Side-chain swaps in a nanobody directed at a DUF86 protein

The nanobody covers a surface of helices and adjoining loops, with both charged and nonpolar side chains, on a DUF86 domain-containing protein from Gammaproteobacteria. Nothing here is measured: all structures and effects on binding are computed predictions.

Target: MAETHPGTAYLDALDNHLNECQTDIEILRDILKQRPWSRLEQHAAERTLQVLIESCIGVAKHWARQETGHTSSEAMAAFQRLMDKGVIDANTPWRKIIGLRNVLVHDYLEVDNEIVRDVIEQDHYQELLSFARDAMLALRQLSSTPP

Starting nanobody: QVQLVESGGGLVQAGGSLRLSCAASGRTSRVFEVGWFRQAPGKEREIVGAIRRRSGSTYYADSVRGRVTISRDYAQNTVYLQMNSLKPEDTAVYYCAAARWFTLELGVPPEEYDYWGQGTQVTVSS

Residues are numbered sequentially along each chain, not by an antibody scheme. Swaps are always in the binder, and each candidate is compared with the parent, the best design up to that point.

The first candidate carries R52Y and S55H in CDR2. Arg52 forms salt bridges with target Asp112 and Glu114, and Ser55 hydrogen bonds to that same glutamate. The predicted effect is strongly negative, and no reliable complex emerges. Removing a positive charge from this acidic patch is a plausible cause, as is crowding by histidine.

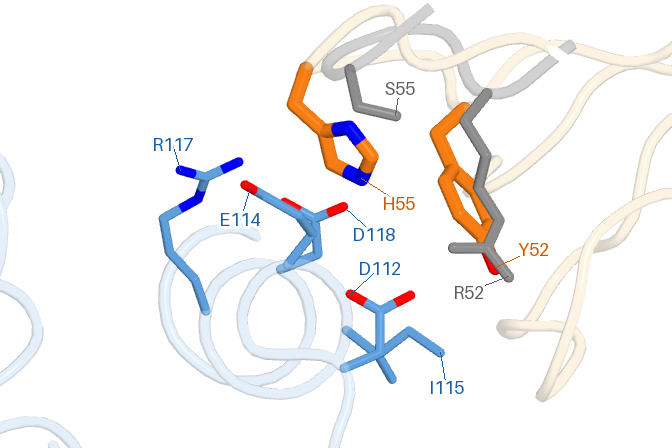
R52Y and S55H near target Asp112 and Glu114, with old side chains in gray, new ones in orange and target residues in blue. Dashes in these pictures mark polar contacts in a single prediction; the text counts only contacts that most of the models share.

R52F and S55N replace the same partners of target Glu114. This pair is predicted to weaken binding greatly, and the binder's position becomes uncertain. Asparagine can still hydrogen bond, but phenylalanine cannot pair with a carboxylate, which again suggests that the charge matters.

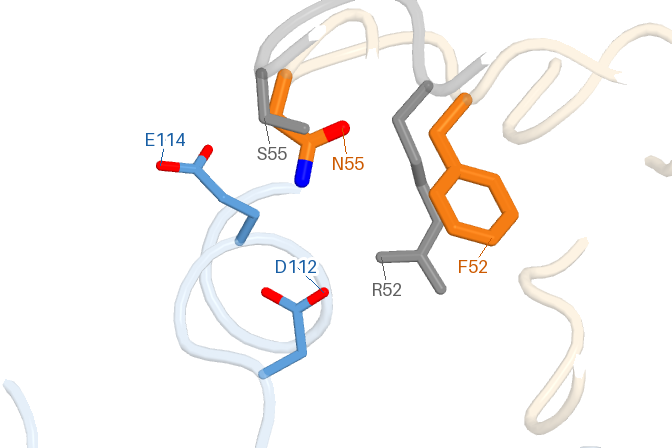
R52F and S55N beside target Asp112 and Glu114.

F32R and W101I alter two aromatic residues. Phe32 in CDR1 rests against target Glu114, Ile115 and Asp118, while Trp101 in CDR3 lies on target Pro93, Ile97, His124 and Glu127. The result is a large predicted loss, with no dependable binding geometry. Despite the nearby acids, arginine may substitute poorly for a flat ring, and isoleucine offers much less surface than tryptophan.

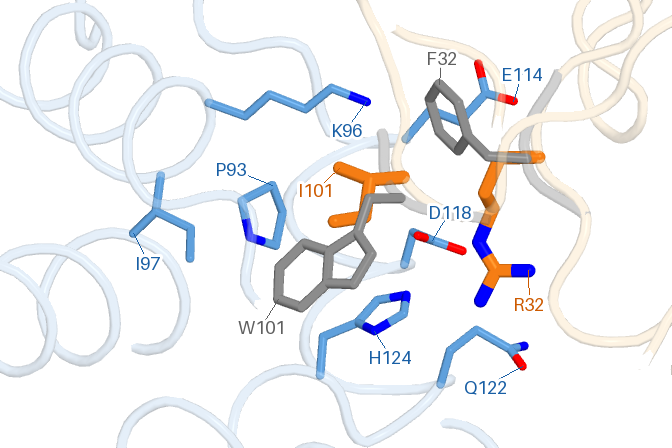
F32R and W101I overlaid on the parent's pose, with target Pro93, Ile97, Glu114 and Asp118.

The next candidate combines S57R in CDR2 with L106P and E112D in CDR3. Ser57 and Leu106 have no persistent target contact, whereas binder Glu112 holds target Lys96 through a salt bridge and a backbone hydrogen bond. The combination is predicted to be beneficial and becomes the parent. Arg57 now pairs with target Asp112. The binder's shorter Asp112 moves its salt bridge to target Arg95 while still hydrogen bonding to and lying against Lys96. Pro106 makes no lasting contact, and binder Leu104 slips off target Leu100. Better charge pairing probably helps, although the individual contributions cannot be separated.

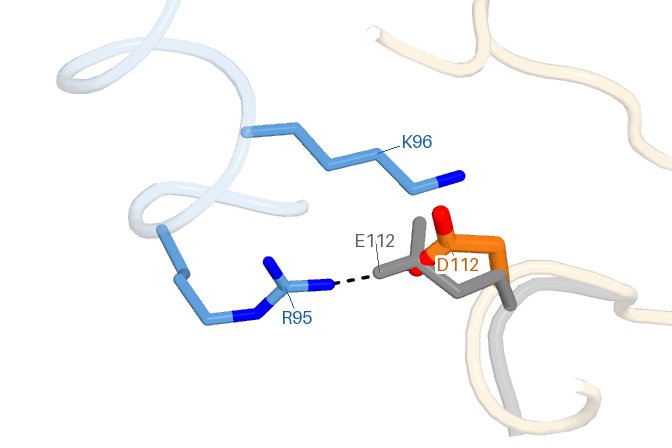
E112D beside target Arg95 and Lys96.

F32L and W101F put smaller hydrophobic residues in place of the rings lying on target Ile115 and Ile97, respectively. The swaps are predicted to be highly deleterious, leaving no trustworthy model of the complex. Hydrophobicity alone seems insufficient, and one or both sites may need the original size and shape.

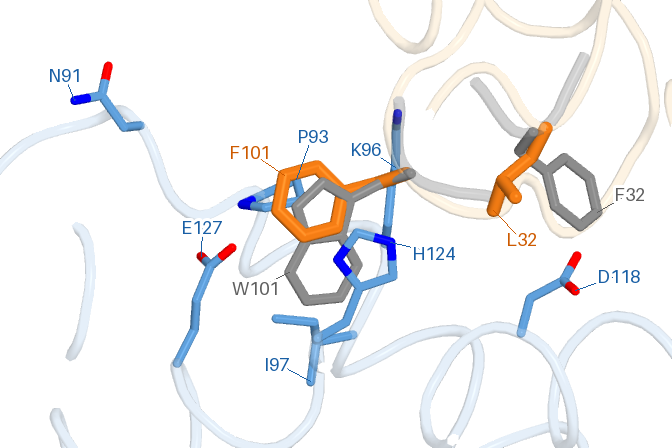
F32L and W101F near target Pro93, Ile97, Asp118 and His124.

F32Y and F102W enlarge two rings. Phe32 meets target Glu114, Ile115 and Asp118; Phe102 in CDR3 sits among target Lys96, Leu100, Ile115 and Val119, with its backbone hydrogen bonded to Lys96. A large loss is predicted. Trp102 keeps these partners, and binder Asp112 gains a salt bridge to target Lys96, but Tyr32 retains only Asp118. The added bulk may disturb the fit around target Ile115, which both original rings touch.

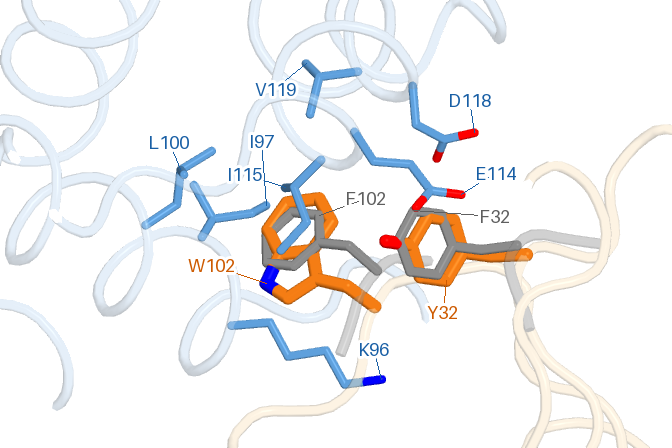
F32Y and F102W with target Lys96, Leu100, Ile115, Asp118 and Val119.

W101T, L104F and D112W all fall in CDR3, where Trp101 covers target Pro93 and Ile97, Leu104 lies against target Gly99, and binder Asp112 pairs with target Arg95. Binding is predicted to weaken sharply, and the binder cannot be placed with confidence. Losing both a broad ring and a salt bridge could account for this.

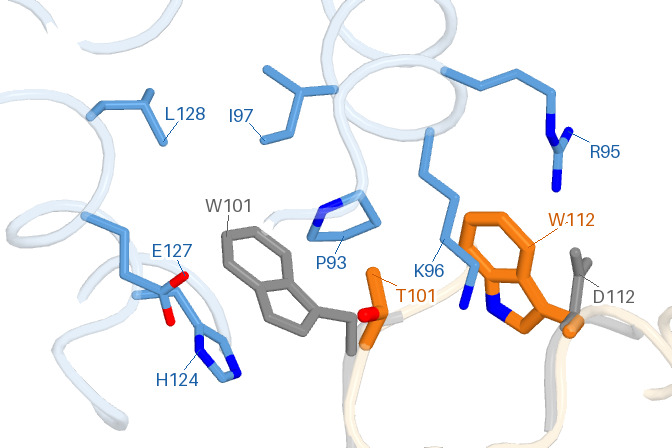
W101T and D112W overlaid on the parent's pose, near target Arg95, Lys96, Ile97 and His124.

F102P and D112S replace the ring next to target Leu100 and Val119 and the acid paired with target Arg95. Here the predicted effect is strongly negative. The binder adopts a different pose, with Pro102 against target Gly99, Leu100 and Val103, and Ser112 only grazing target Lys96. Proline lacks both the ring's reach and a backbone NH, and serine is uncharged, so the original anchoring is probably lost.

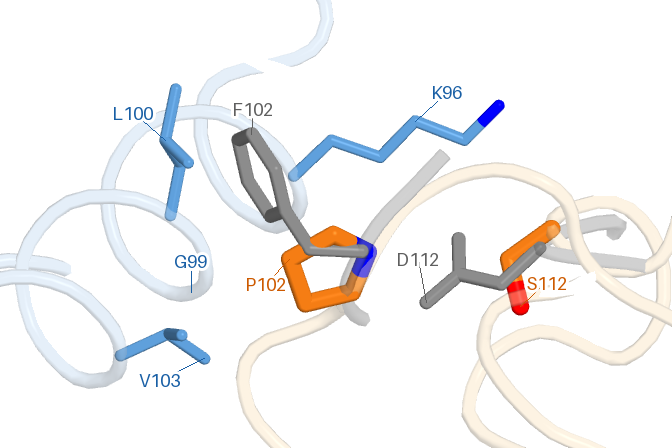
F102P and D112S, with the parent laid onto the new pose, near target Lys96, Gly99, Leu100 and Val103.

W101V and L104W shrink the residue on target Pro93 and Ile97 and enlarge the one on target Gly99. The pair brings a large predicted loss and no well-defined complex. Valine presumably leaves much of the tryptophan site uncovered, and a bulky ring at position 104 evidently does not compensate.

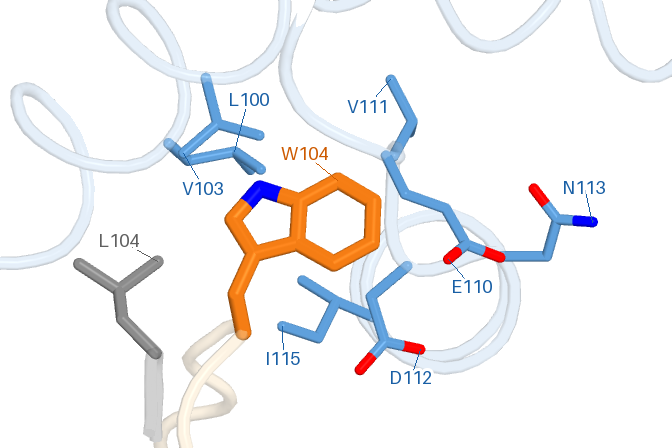
L104W overlaid on the parent's pose, near target Leu100, Val103 and Ile115.

R100Y and F102Y introduce two tyrosines into CDR3. Binder Arg100 forms a salt bridge with target Glu127 and a backbone hydrogen bond to target His124, while Phe102 occupies the patch around target Leu100. The candidate is predicted to be severely deleterious, with its placement unresolved. Likely costs are the lost ion pair and a hydroxyl pushed into nonpolar surroundings.

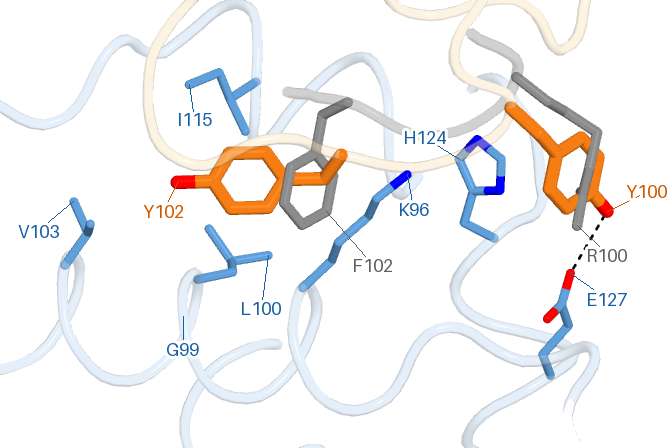
R100Y and F102Y near target Leu100, Ile115, His124 and Glu127.

S29E and V31I lie in CDR1, where Ser29 just brushes target Gln122 and Val31 has no stable contact. These swaps are predicted to strengthen binding, and both are carried forward. Glu29 hydrogen bonds to Gln122 through its backbone, Ile31 stays off the target, and binder Leu104 regains target Leu100. Because the new bond does not use the glutamate side chain, the benefit may come from a better-seated loop.

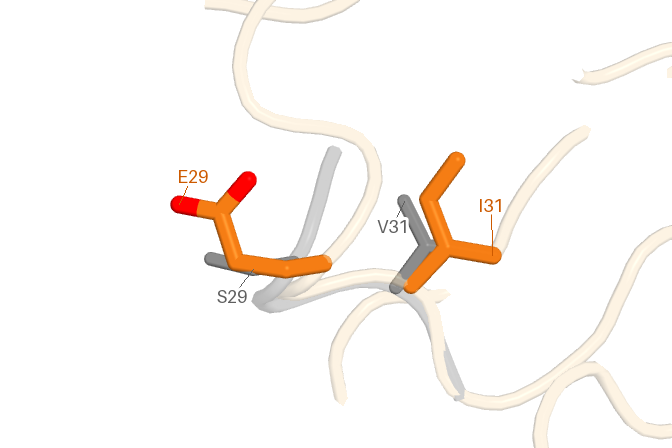
S29E and V31I, with no target residue close enough to be drawn.

F32Y and F102W are applied again, now to the updated parent, in which both phenylalanines still touch target Ile115. The predicted loss is again large. Trp102 keeps its partners, while Tyr32 holds target Glu114 and Asp118 but not Ile115. Binder Leu104 shifts from target Gly99 and Leu100 to Lys96, and binder Asp112 loses its backbone hydrogen bond to that lysine. The larger rings appear to unsettle neighboring contacts.

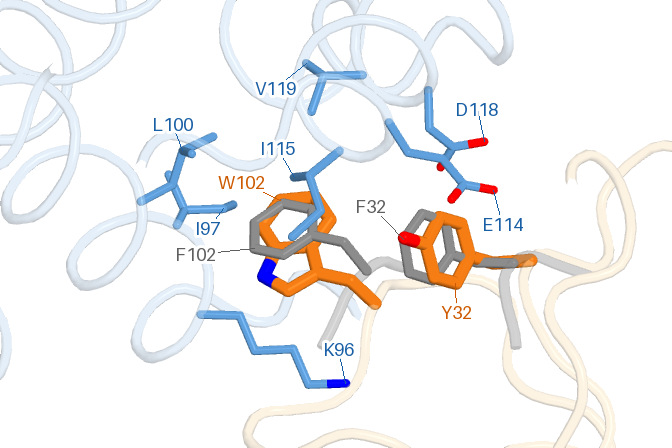
F32Y and F102W among target Lys96, Leu100, Glu114, Ile115 and Asp118.

S55R and F102L exchange the serine bonded to target Glu114 and the ring against target Leu100, Ile115 and Val119. Their predicted effect is strongly negative, and no credible pose remains. Arginine suits the local charge but may be too long for the serine's place, while leucine may underfill the nonpolar patch.

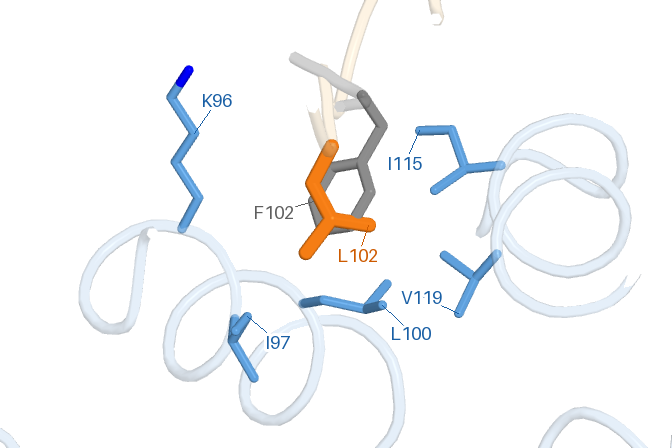
F102L among target Lys96, Ile97, Leu100, Ile115 and Val119.

R30K in CDR1 is paired with T103I in CDR3. Arg30 hydrogen bonds to the backbone of target Gln122, and Thr103 lightly touches target Lys96 and Ile115. The outcome is a predicted gain, making this the new parent. Lys30 also hydrogen bonds to Gln122, Ile103 remains only in light contact, and binder Leu104 again leaves target Leu100. These small changes do not clearly explain the improvement.

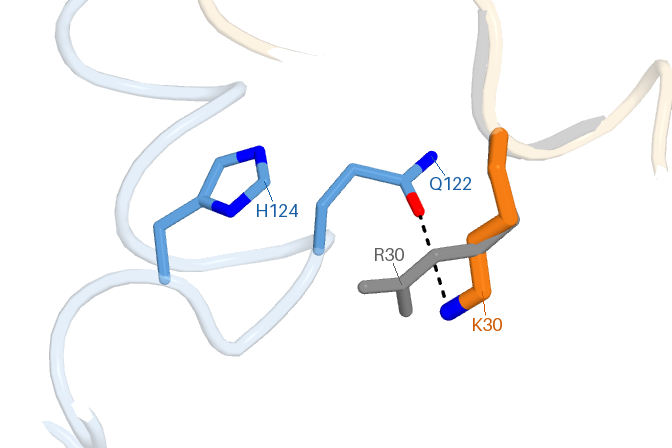
R30K beside target Gln122 and His124.

K30L, R54I and F102Y span all three CDRs. Lys30 bonds to target Gln122, and Phe102 fills the patch around target Leu100. Arg54 lies against the like-charged target Arg117 but also forms a salt bridge with target Glu121. Together the swaps are predicted to weaken binding markedly, and the model settles on no clear arrangement. Polar contacts are removed at positions 30 and 54, and a hydroxyl again enters the nonpolar patch; any of these could contribute.

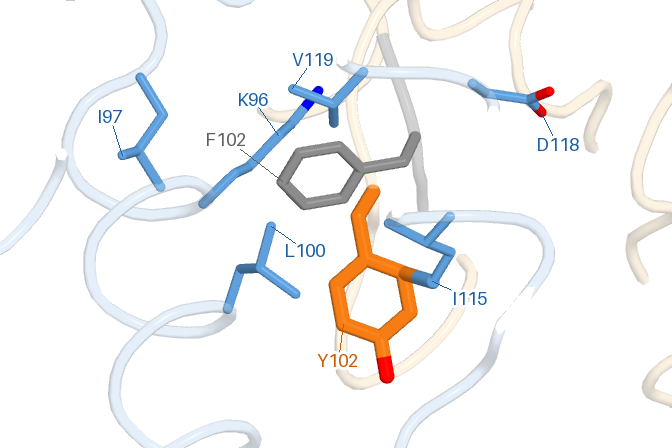
F102Y near target Lys96, Leu100, Ile115 and Val119.

R54T and R57K replace two CDR2 arginines, the first next to target Arg117 and Glu121, the second paired with target Asp112. The change is predicted to be about neutral, and the parent is retained. Thr54 only skims target Glu114, and Lys57 has little contact with target Asp112. Relief of repulsion from Arg117 may offset the lost salt bridges, or these bridges may simply contribute little.

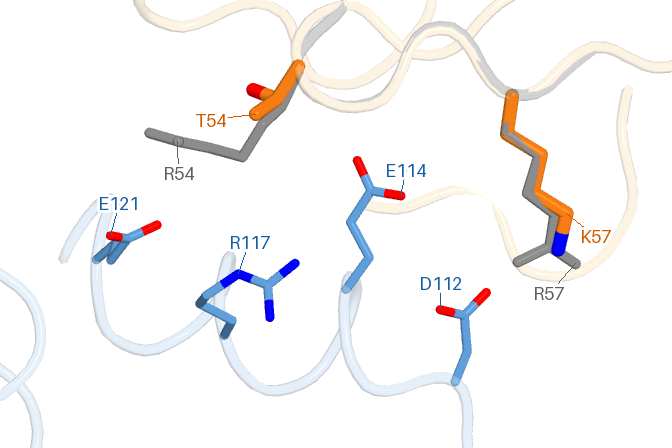
R54T and R57K with target Asp112, Glu114, Arg117 and Glu121.

The best design overall carries S29E, R30K, V31I, S57R, T103I, L106P and E112D. Its interface is modelled with confidence, and it is predicted to bind far better than the starting nanobody.

Final nanobody: QVQLVESGGGLVQAGGSLRLSCAASGRTEKIFEVGWFRQAPGKEREIVGAIRRRSGRTYYADSVRGRVTISRDYAQNTVYLQMNSLKPEDTAVYYCAAARWFILEPGVPPEDYDYWGQGTQVTVSS

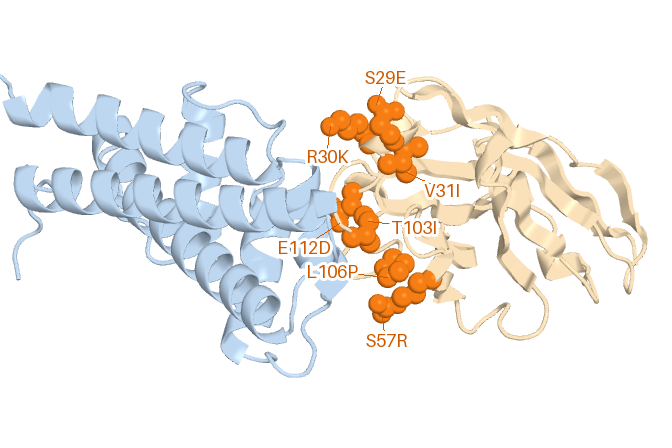
The final complex, with the target in pale blue, the binder in pale orange and side chains that differ from the start as orange spheres.

The predictions favor an aromatic core: binder Trp101 over target Pro93, Ile97 and His124, Phe102 against target Leu100, Ile115 and Val119, and Phe32 on target Glu114, Ile115 and Asp118. Every candidate that alters one of these rings shows a large predicted loss, although swaps always come in groups and none is isolated.

Around this core, the predictions favor complementary polar groups. Binder Arg52 and the small Ser55 serve the target's acidic Asp112 and Glu114, binder Arg100 meets target Glu127, an aspartate at binder position 112 faces target Arg95 and Lys96, and a hydrogen bond donor at position 30 reaches target Gln122. Binder positions 54 and 57 appear more tolerant. The predicted gains come from changes at the rim that leave the core intact, and the changes to avoid are resizing the rings, adding polarity to them, or replacing the charges at binder positions 52, 100 and 112 with neutral residues.